Q: The target is a response regulator from Paracoccus.

Target sequence: MMYRIMIVEDEYWTAMHLANEARDRRAIVLGPISSIEKAVKFLEGPEPPDVAILDIQLRFDEVFPLADMMREARIPFIFATGYEPEDLPERFSDVPHFVKPFMGGECIEAVLDLAAAKRAAE

Starting minibinder: SEDDFDFLTPEEKELFDRGFPRVMALARAAGGDREGKKRARRAHRRIRRAYRIYQTDRDAGQEFIIAFLQ

The two are predicted to dock like this:
């Protein structure tokens, strides 16, 4: 059983670390990508992600519209960012949040737990 | 794959990869006590600033990243 994890992150070390940790746990990595446009292509494509890890501090884009789209699509996600939870819009206060720097394995385990919980509820 | 790091040469990726032990040390310190967490977050802000410099001036950013690895 292999989950598809979309990683939206523009910082090289974090992106590669998360991707490596995901692959070590036998997940399929979509990305890592740093553009909202590419993330939307995955969402609208034939094989969408099971779960996502979203950085808020993208170079050119704000991630919140993407997060709204994922919520509407019922795709669980977490934030992995330099922002504290209090700095996020209230509508995302229930979203799991990892503050950089963090251990990528813990982040990947959390996102895989979300994917597994969603699949069990279906 | 459609990752956004294809603009890096193999040599640049190797340079950045040598930074993983240092970045991982910061991540471990951030899981520690209050003072360790503060130091780790401060250090991460410095490397993030270097990365942002790299995105606008590749040679200057590389020099800062190389210094970080030492």

A: All structures and binding effects here are predicted, not measured.

Q: What happens with Lys13Asn and Tyr51Trp in the binder?

A: The design ranks worse than the start. Asn13 hydrogen-bonds to target Tyr12, where lysine packed. Trp51 keeps the hydrogen bond to the backbone of target Asp10 but loses contact with target Trp13. Either edit could be responsible.

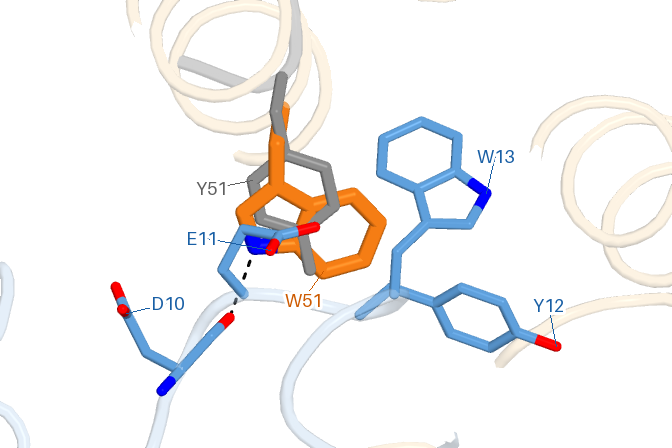
Tyr51Trp beside target Asp10, Glu11, Tyr12 and Trp13, with the old side chain gray, the new one orange and target residues blue. These views use one predicted model apiece and draw its polar contacts as dashes; the description keeps to bonds found in a majority of the models.

Q: What about Leu26Val, in the first helix?

A: It also ranks worse. Valine rests against target Pro101, which leucine only grazed, but binder Ala27 loses its packing on target Pro101 and Phe102, and binder Arg41 leaves target Val99. The local gain may come at the neighbors' expense.

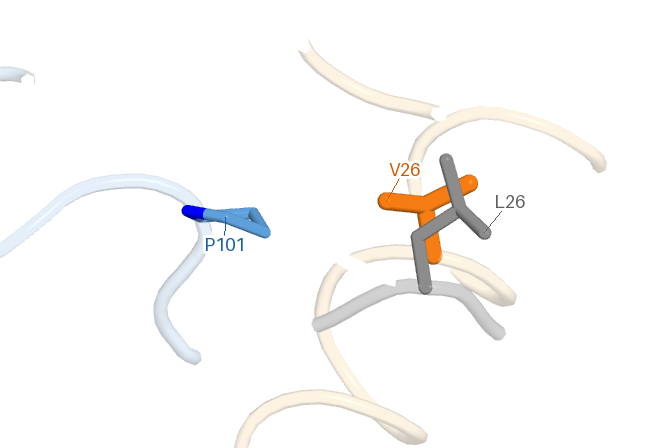
Leu26Val beside target Pro101.

Q: And Phe5Trp, in the opening loop?

A: This ranks better and becomes the running best. Tryptophan still touches target Tyr12, Ala15 and Met16, extends to Pro32, Ile33 and Ser34, and hydrogen-bonds to the Asp10 backbone. A larger ring with a donor group seems to outweigh the backbone hydrogen bonds lost by binder Asp4 and Phe16.

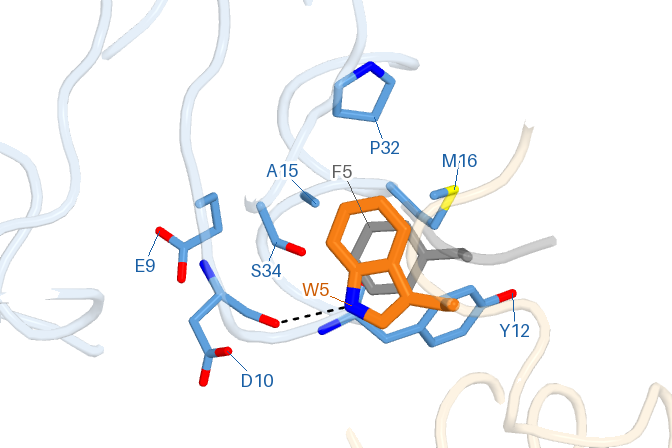
Phe5Trp among target Asp10, Tyr12, Met16, Pro32 and Ser34.

Q: How does adding Leu8Gln with Ala27Ser go?

A: The pair ranks far worse. In the loop, Gln8 gives up leucine's contact with target Tyr12, while Ser27, like alanine, only brushes the target around Pro101 and Met103. Losing nonpolar packing is a plausible cause, though the edits aren't separated.

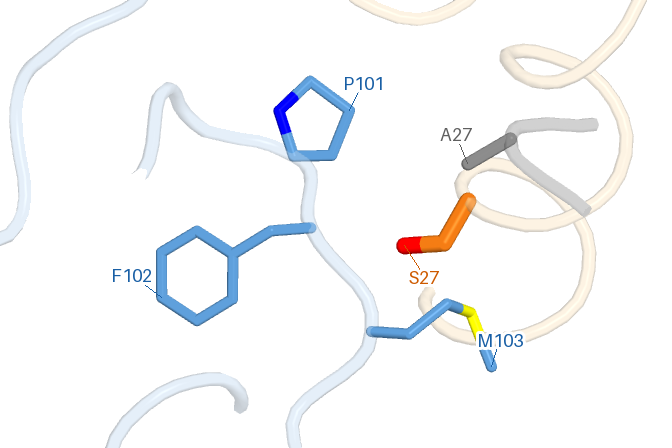
Ala27Ser near target Pro101, Phe102 and Met103.

Q: What comes of Trp5Glu with Tyr51Arg?

A: That design ranks far worse, and its placement on the target is uncertain. Both old rings packed against the target and hydrogen-bonded to its Asp10 backbone. Flexible, charged side chains are probably poor substitutes.

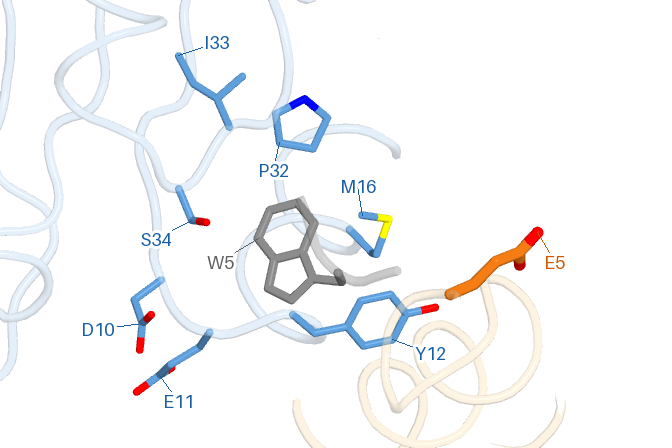
Trp5Glu laid onto the earlier design's pose, near target Asp10, Tyr12, Met16 and Pro32.

Q: How does Leu8Phe fare?

A: It ranks far worse. Phenylalanine hardly meets target Tyr12, and binder Trp5 loses contact with target Ser34. Being hydrophobic is apparently not enough here, and shape matters too.

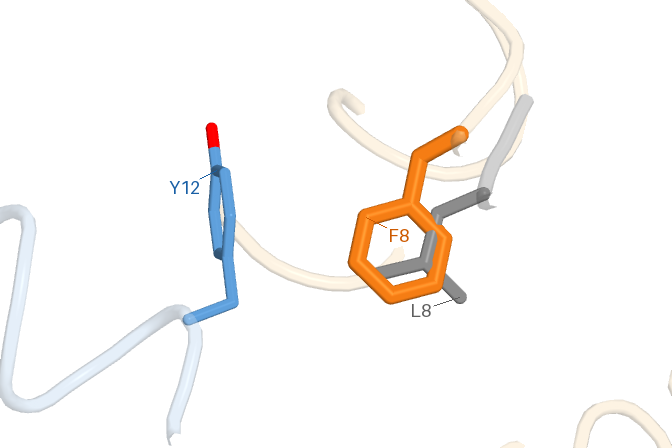
Leu8Phe beside target Tyr12.

Q: What does Trp5Lys do?

A: The design ranks far worse, with no reliable model of the complex. Lysine's thin, charged chain presumably cannot cover target Ala15, Met16 and Pro32 as a broad ring does.

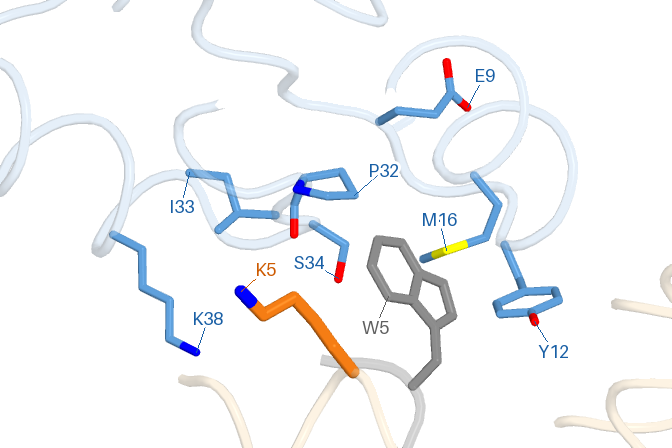
Trp5Lys laid onto the earlier design's pose, near target Tyr12, Met16, Pro32 and Lys38.

Q: And Trp5Asp?

A: This too ranks far worse, and no dependable binding arrangement emerges. With either charge faring badly, the likely problem is trading a ring for a charged group on a largely nonpolar patch.

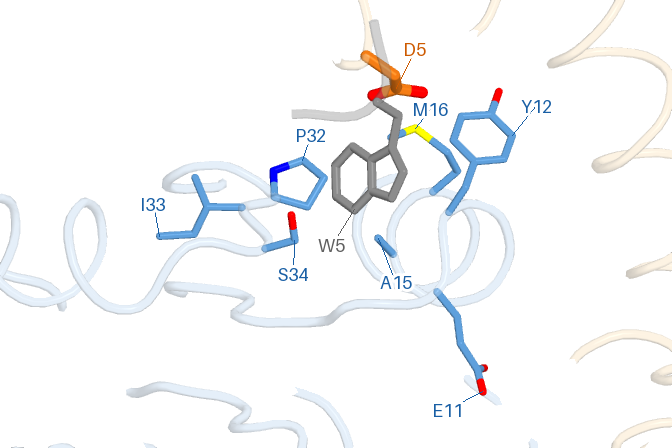
Trp5Asp laid onto the earlier design's pose, near target Tyr12, Ala15, Met16 and Pro32.

Q: What about Lys13Trp and Phe20Met, both in the first helix?

A: Together they rank far worse. Binder Lys13 lay against target Tyr12, and binder Phe20 against target Trp13 and His17. The new complex is too uncertain to show whether added bulk or the lost ring matters more.

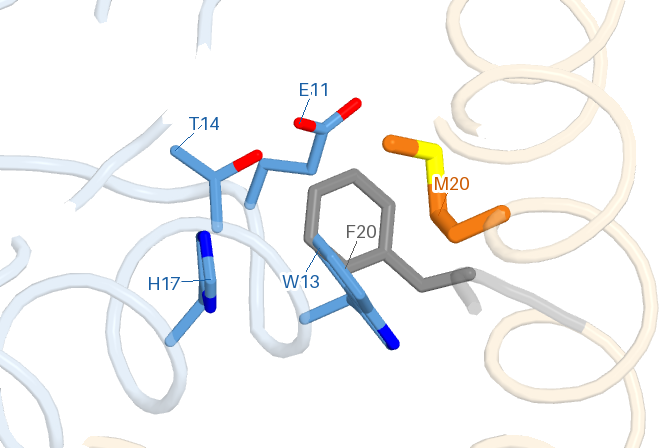
Phe20Met near target Glu11, Trp13, Thr14 and His17.

Q: How about Arg48Ile, in the second helix?

A: It ranks worse. Isoleucine preserves packing on target Glu11 and Trp13 but cannot form arginine's salt bridges to Asp10 and Glu11. Those appear to be worth more than relief from the like charge of nearby target Lys100.

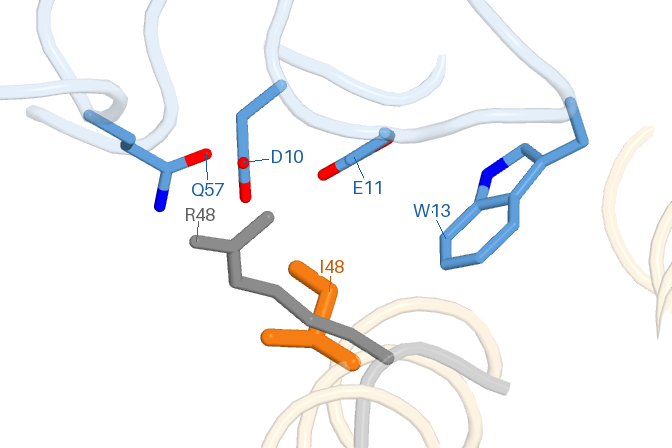
Arg48Ile near target Asp10, Glu11, Trp13 and Gln57.

Q: What is the effect of Ala27Leu?

A: The design ranks better, so Leu27 joins Trp5 in the running best. Alanine scarcely reached the target, whereas leucine settles against its Phe102 and Met103. Filling this hydrophobic patch probably more than repays binder Arg28's lost contact with target Met103.

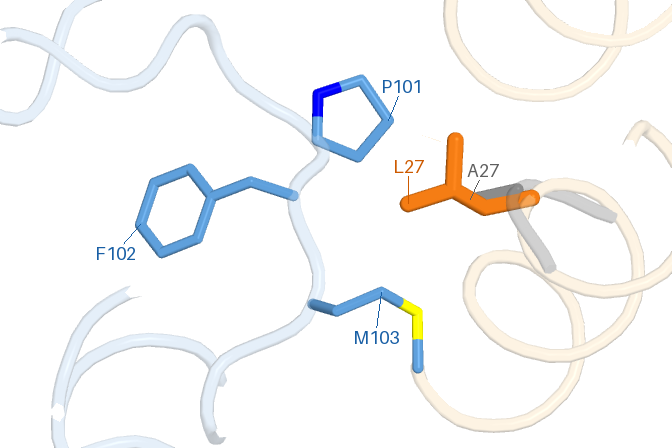
Ala27Leu beside target Pro101, Phe102 and Met103.

Q: And Arg45Gln, in the second helix?

A: It ranks about the same and isn't kept. Neither side chain touches the target consistently, which may explain the indifference.

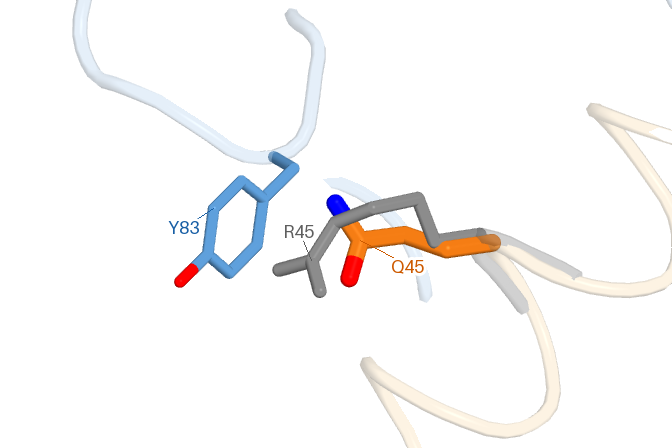
Arg45Gln with target Tyr83.

Q: Where does Leu8Val land?

A: It ranks worse. The shorter valine loses hold of target Tyr12, and binder Asp4 loses packing on target Ile33 and Lys38, along with its hydrogen bond to the Ser34 backbone. Leucine may help seat the whole loop.

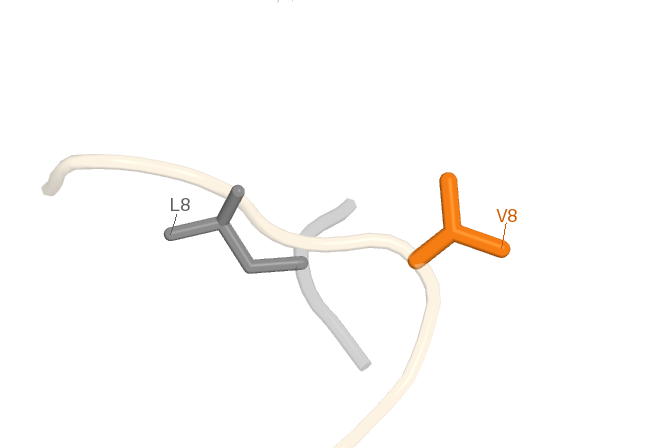
Leu8Val with the old binder laid onto the new pose and no target residue close enough to draw.

Q: What happens with Trp5Tyr and Gln55Lys?

A: This design ranks better, and both edits enter the running best alongside Leu27. Tyr5 retains most of tryptophan's packing and hydrogen-bonds to the target backbone at Glu9 and Ile33 instead of Asp10. On the second helix, Lys55 forms a salt bridge with target Asp10, where glutamine had no lasting contact. Either edit or both could supply the gain.

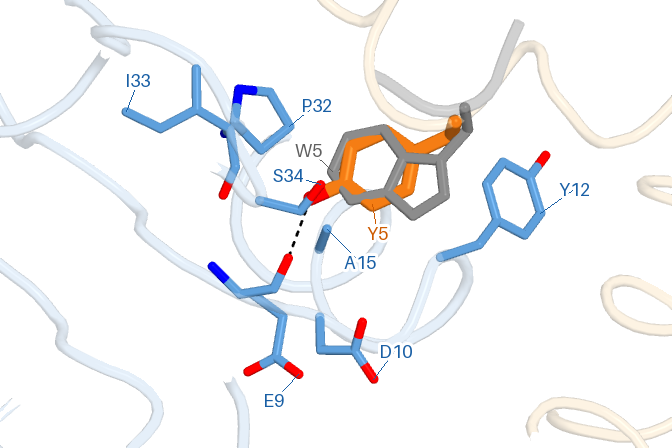
Trp5Tyr among target Glu9, Asp10, Tyr12, Pro32 and Ile33.

Q: What about Phe16Ala, in the first helix?

A: The result ranks far worse. Phenylalanine spanned target Tyr12 and Trp13, while alanine reaches only Trp13. Binder Asp17 also loses its hydrogen bond to target Tyr12, suggesting that the ring supports neighboring contacts.

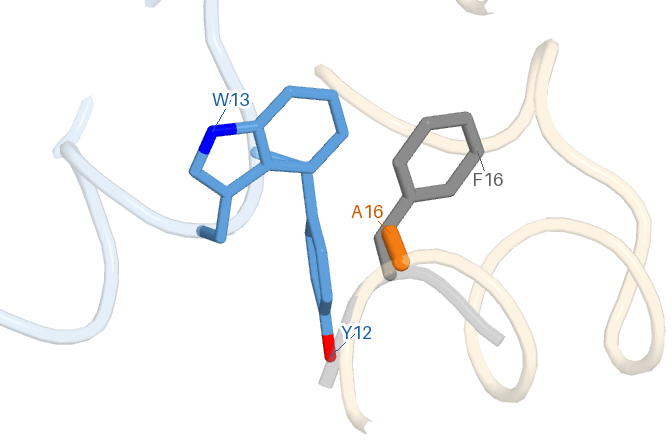
Phe16Ala beside target Tyr12 and Trp13.

Q: How does Phe20His compare?

A: It ranks worse. Histidine still meets target Trp13 and His17, so the local contacts don't explain the drop. A more polar ring may suit this spot less, and binder Tyr5 and His44 lose hydrogen bonds to target Ile33 and Trp13, respectively.

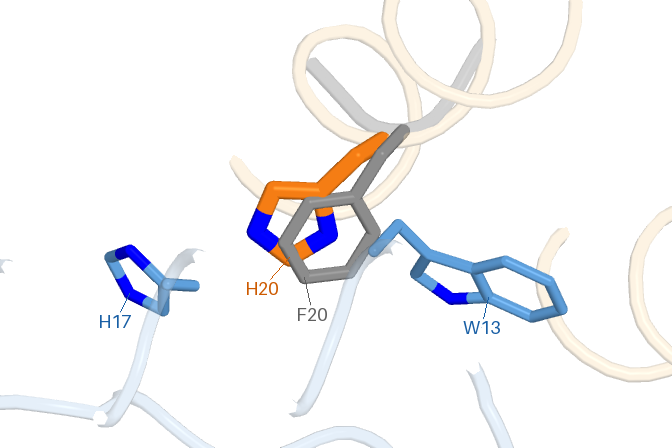
Phe20His beside target Trp13 and His17.

Q: And Phe20His combined with Arg45Gln?

A: That also ranks worse than the running best. His20 now hydrogen-bonds to target His17, but the same contacts disappear elsewhere, and Gln45 finds no steady partner. Given how each edit fares alone, histidine is the likelier cause.

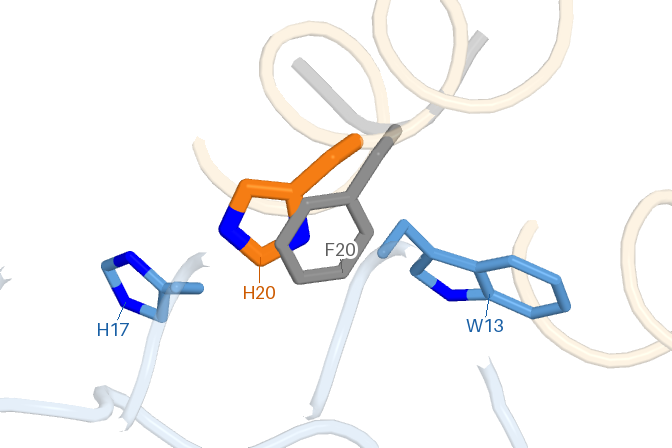
Phe20His in the paired design, beside target Trp13 and His17.

Q: What does Leu27Ala do?

A: Restoring alanine ranks far worse. Leucine's packing on target Pro101, Phe102 and Met103 shrinks to glancing contact, supporting the idea that this position needs hydrophobic reach.

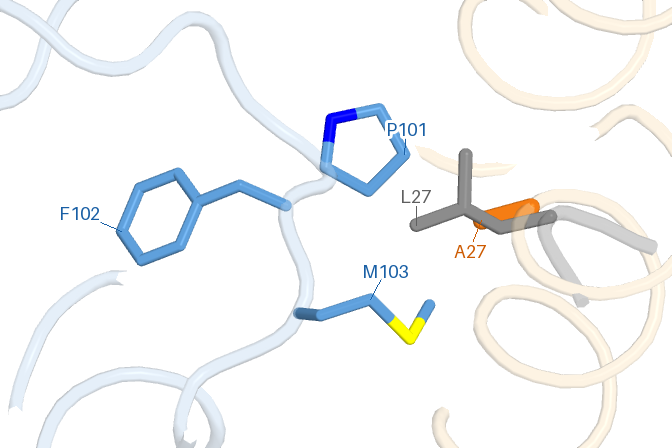
Leu27Ala beside target Pro101, Phe102 and Met103.

Q: Which design is best overall?

A: The one carrying Phe5Tyr, Ala27Leu and Gln55Lys. It ranks far better than the start, with a confidently predicted interface.

Final sequence: SEDDYDFLTPEEKELFDRGFPRVMALLRAAGGDREGKKRARRAHRRIRRAYRIYKTDRDAGQEFIIAFLQ

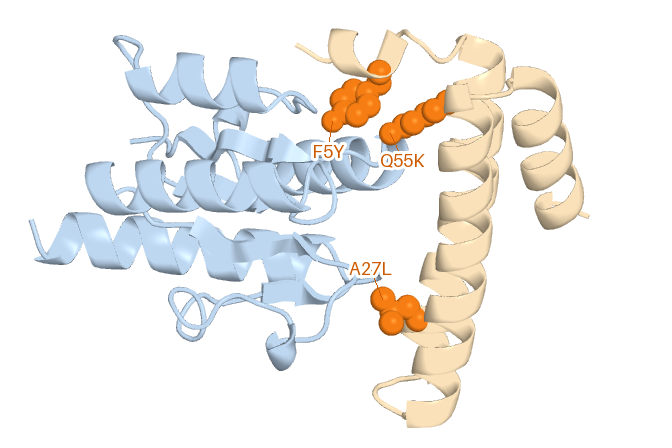
The final complex, with the target pale blue, the binder pale orange and side chains that differ from the start as orange spheres.

Q: So what does this target want from a binder?

A: The predictions favor an aromatic ring with a hydrogen-bond donor at binder position 5, covering target Tyr12, Ala15, Met16 and Pro32 while bonding to nearby backbone. At position 27 they favor leucine, long enough to reach target Pro101, Phe102 and Met103.

Around target Tyr12, Trp13 and His17, they favor keeping binder Leu8, Phe16 and Phe20, and probably Tyr51, though it changes only in paired edits. Positive side chains suit target Asp10 and Glu11, with direct support for binder Arg48 and less certain support for Lys55. Binder position 45 seems to matter little.

The edits predicted to weaken binding, and so best avoided, put a charge at position 5, change leucine's shape at 8, place alanine at 16 or 27, introduce histidine at 20, or remove the charge at 48.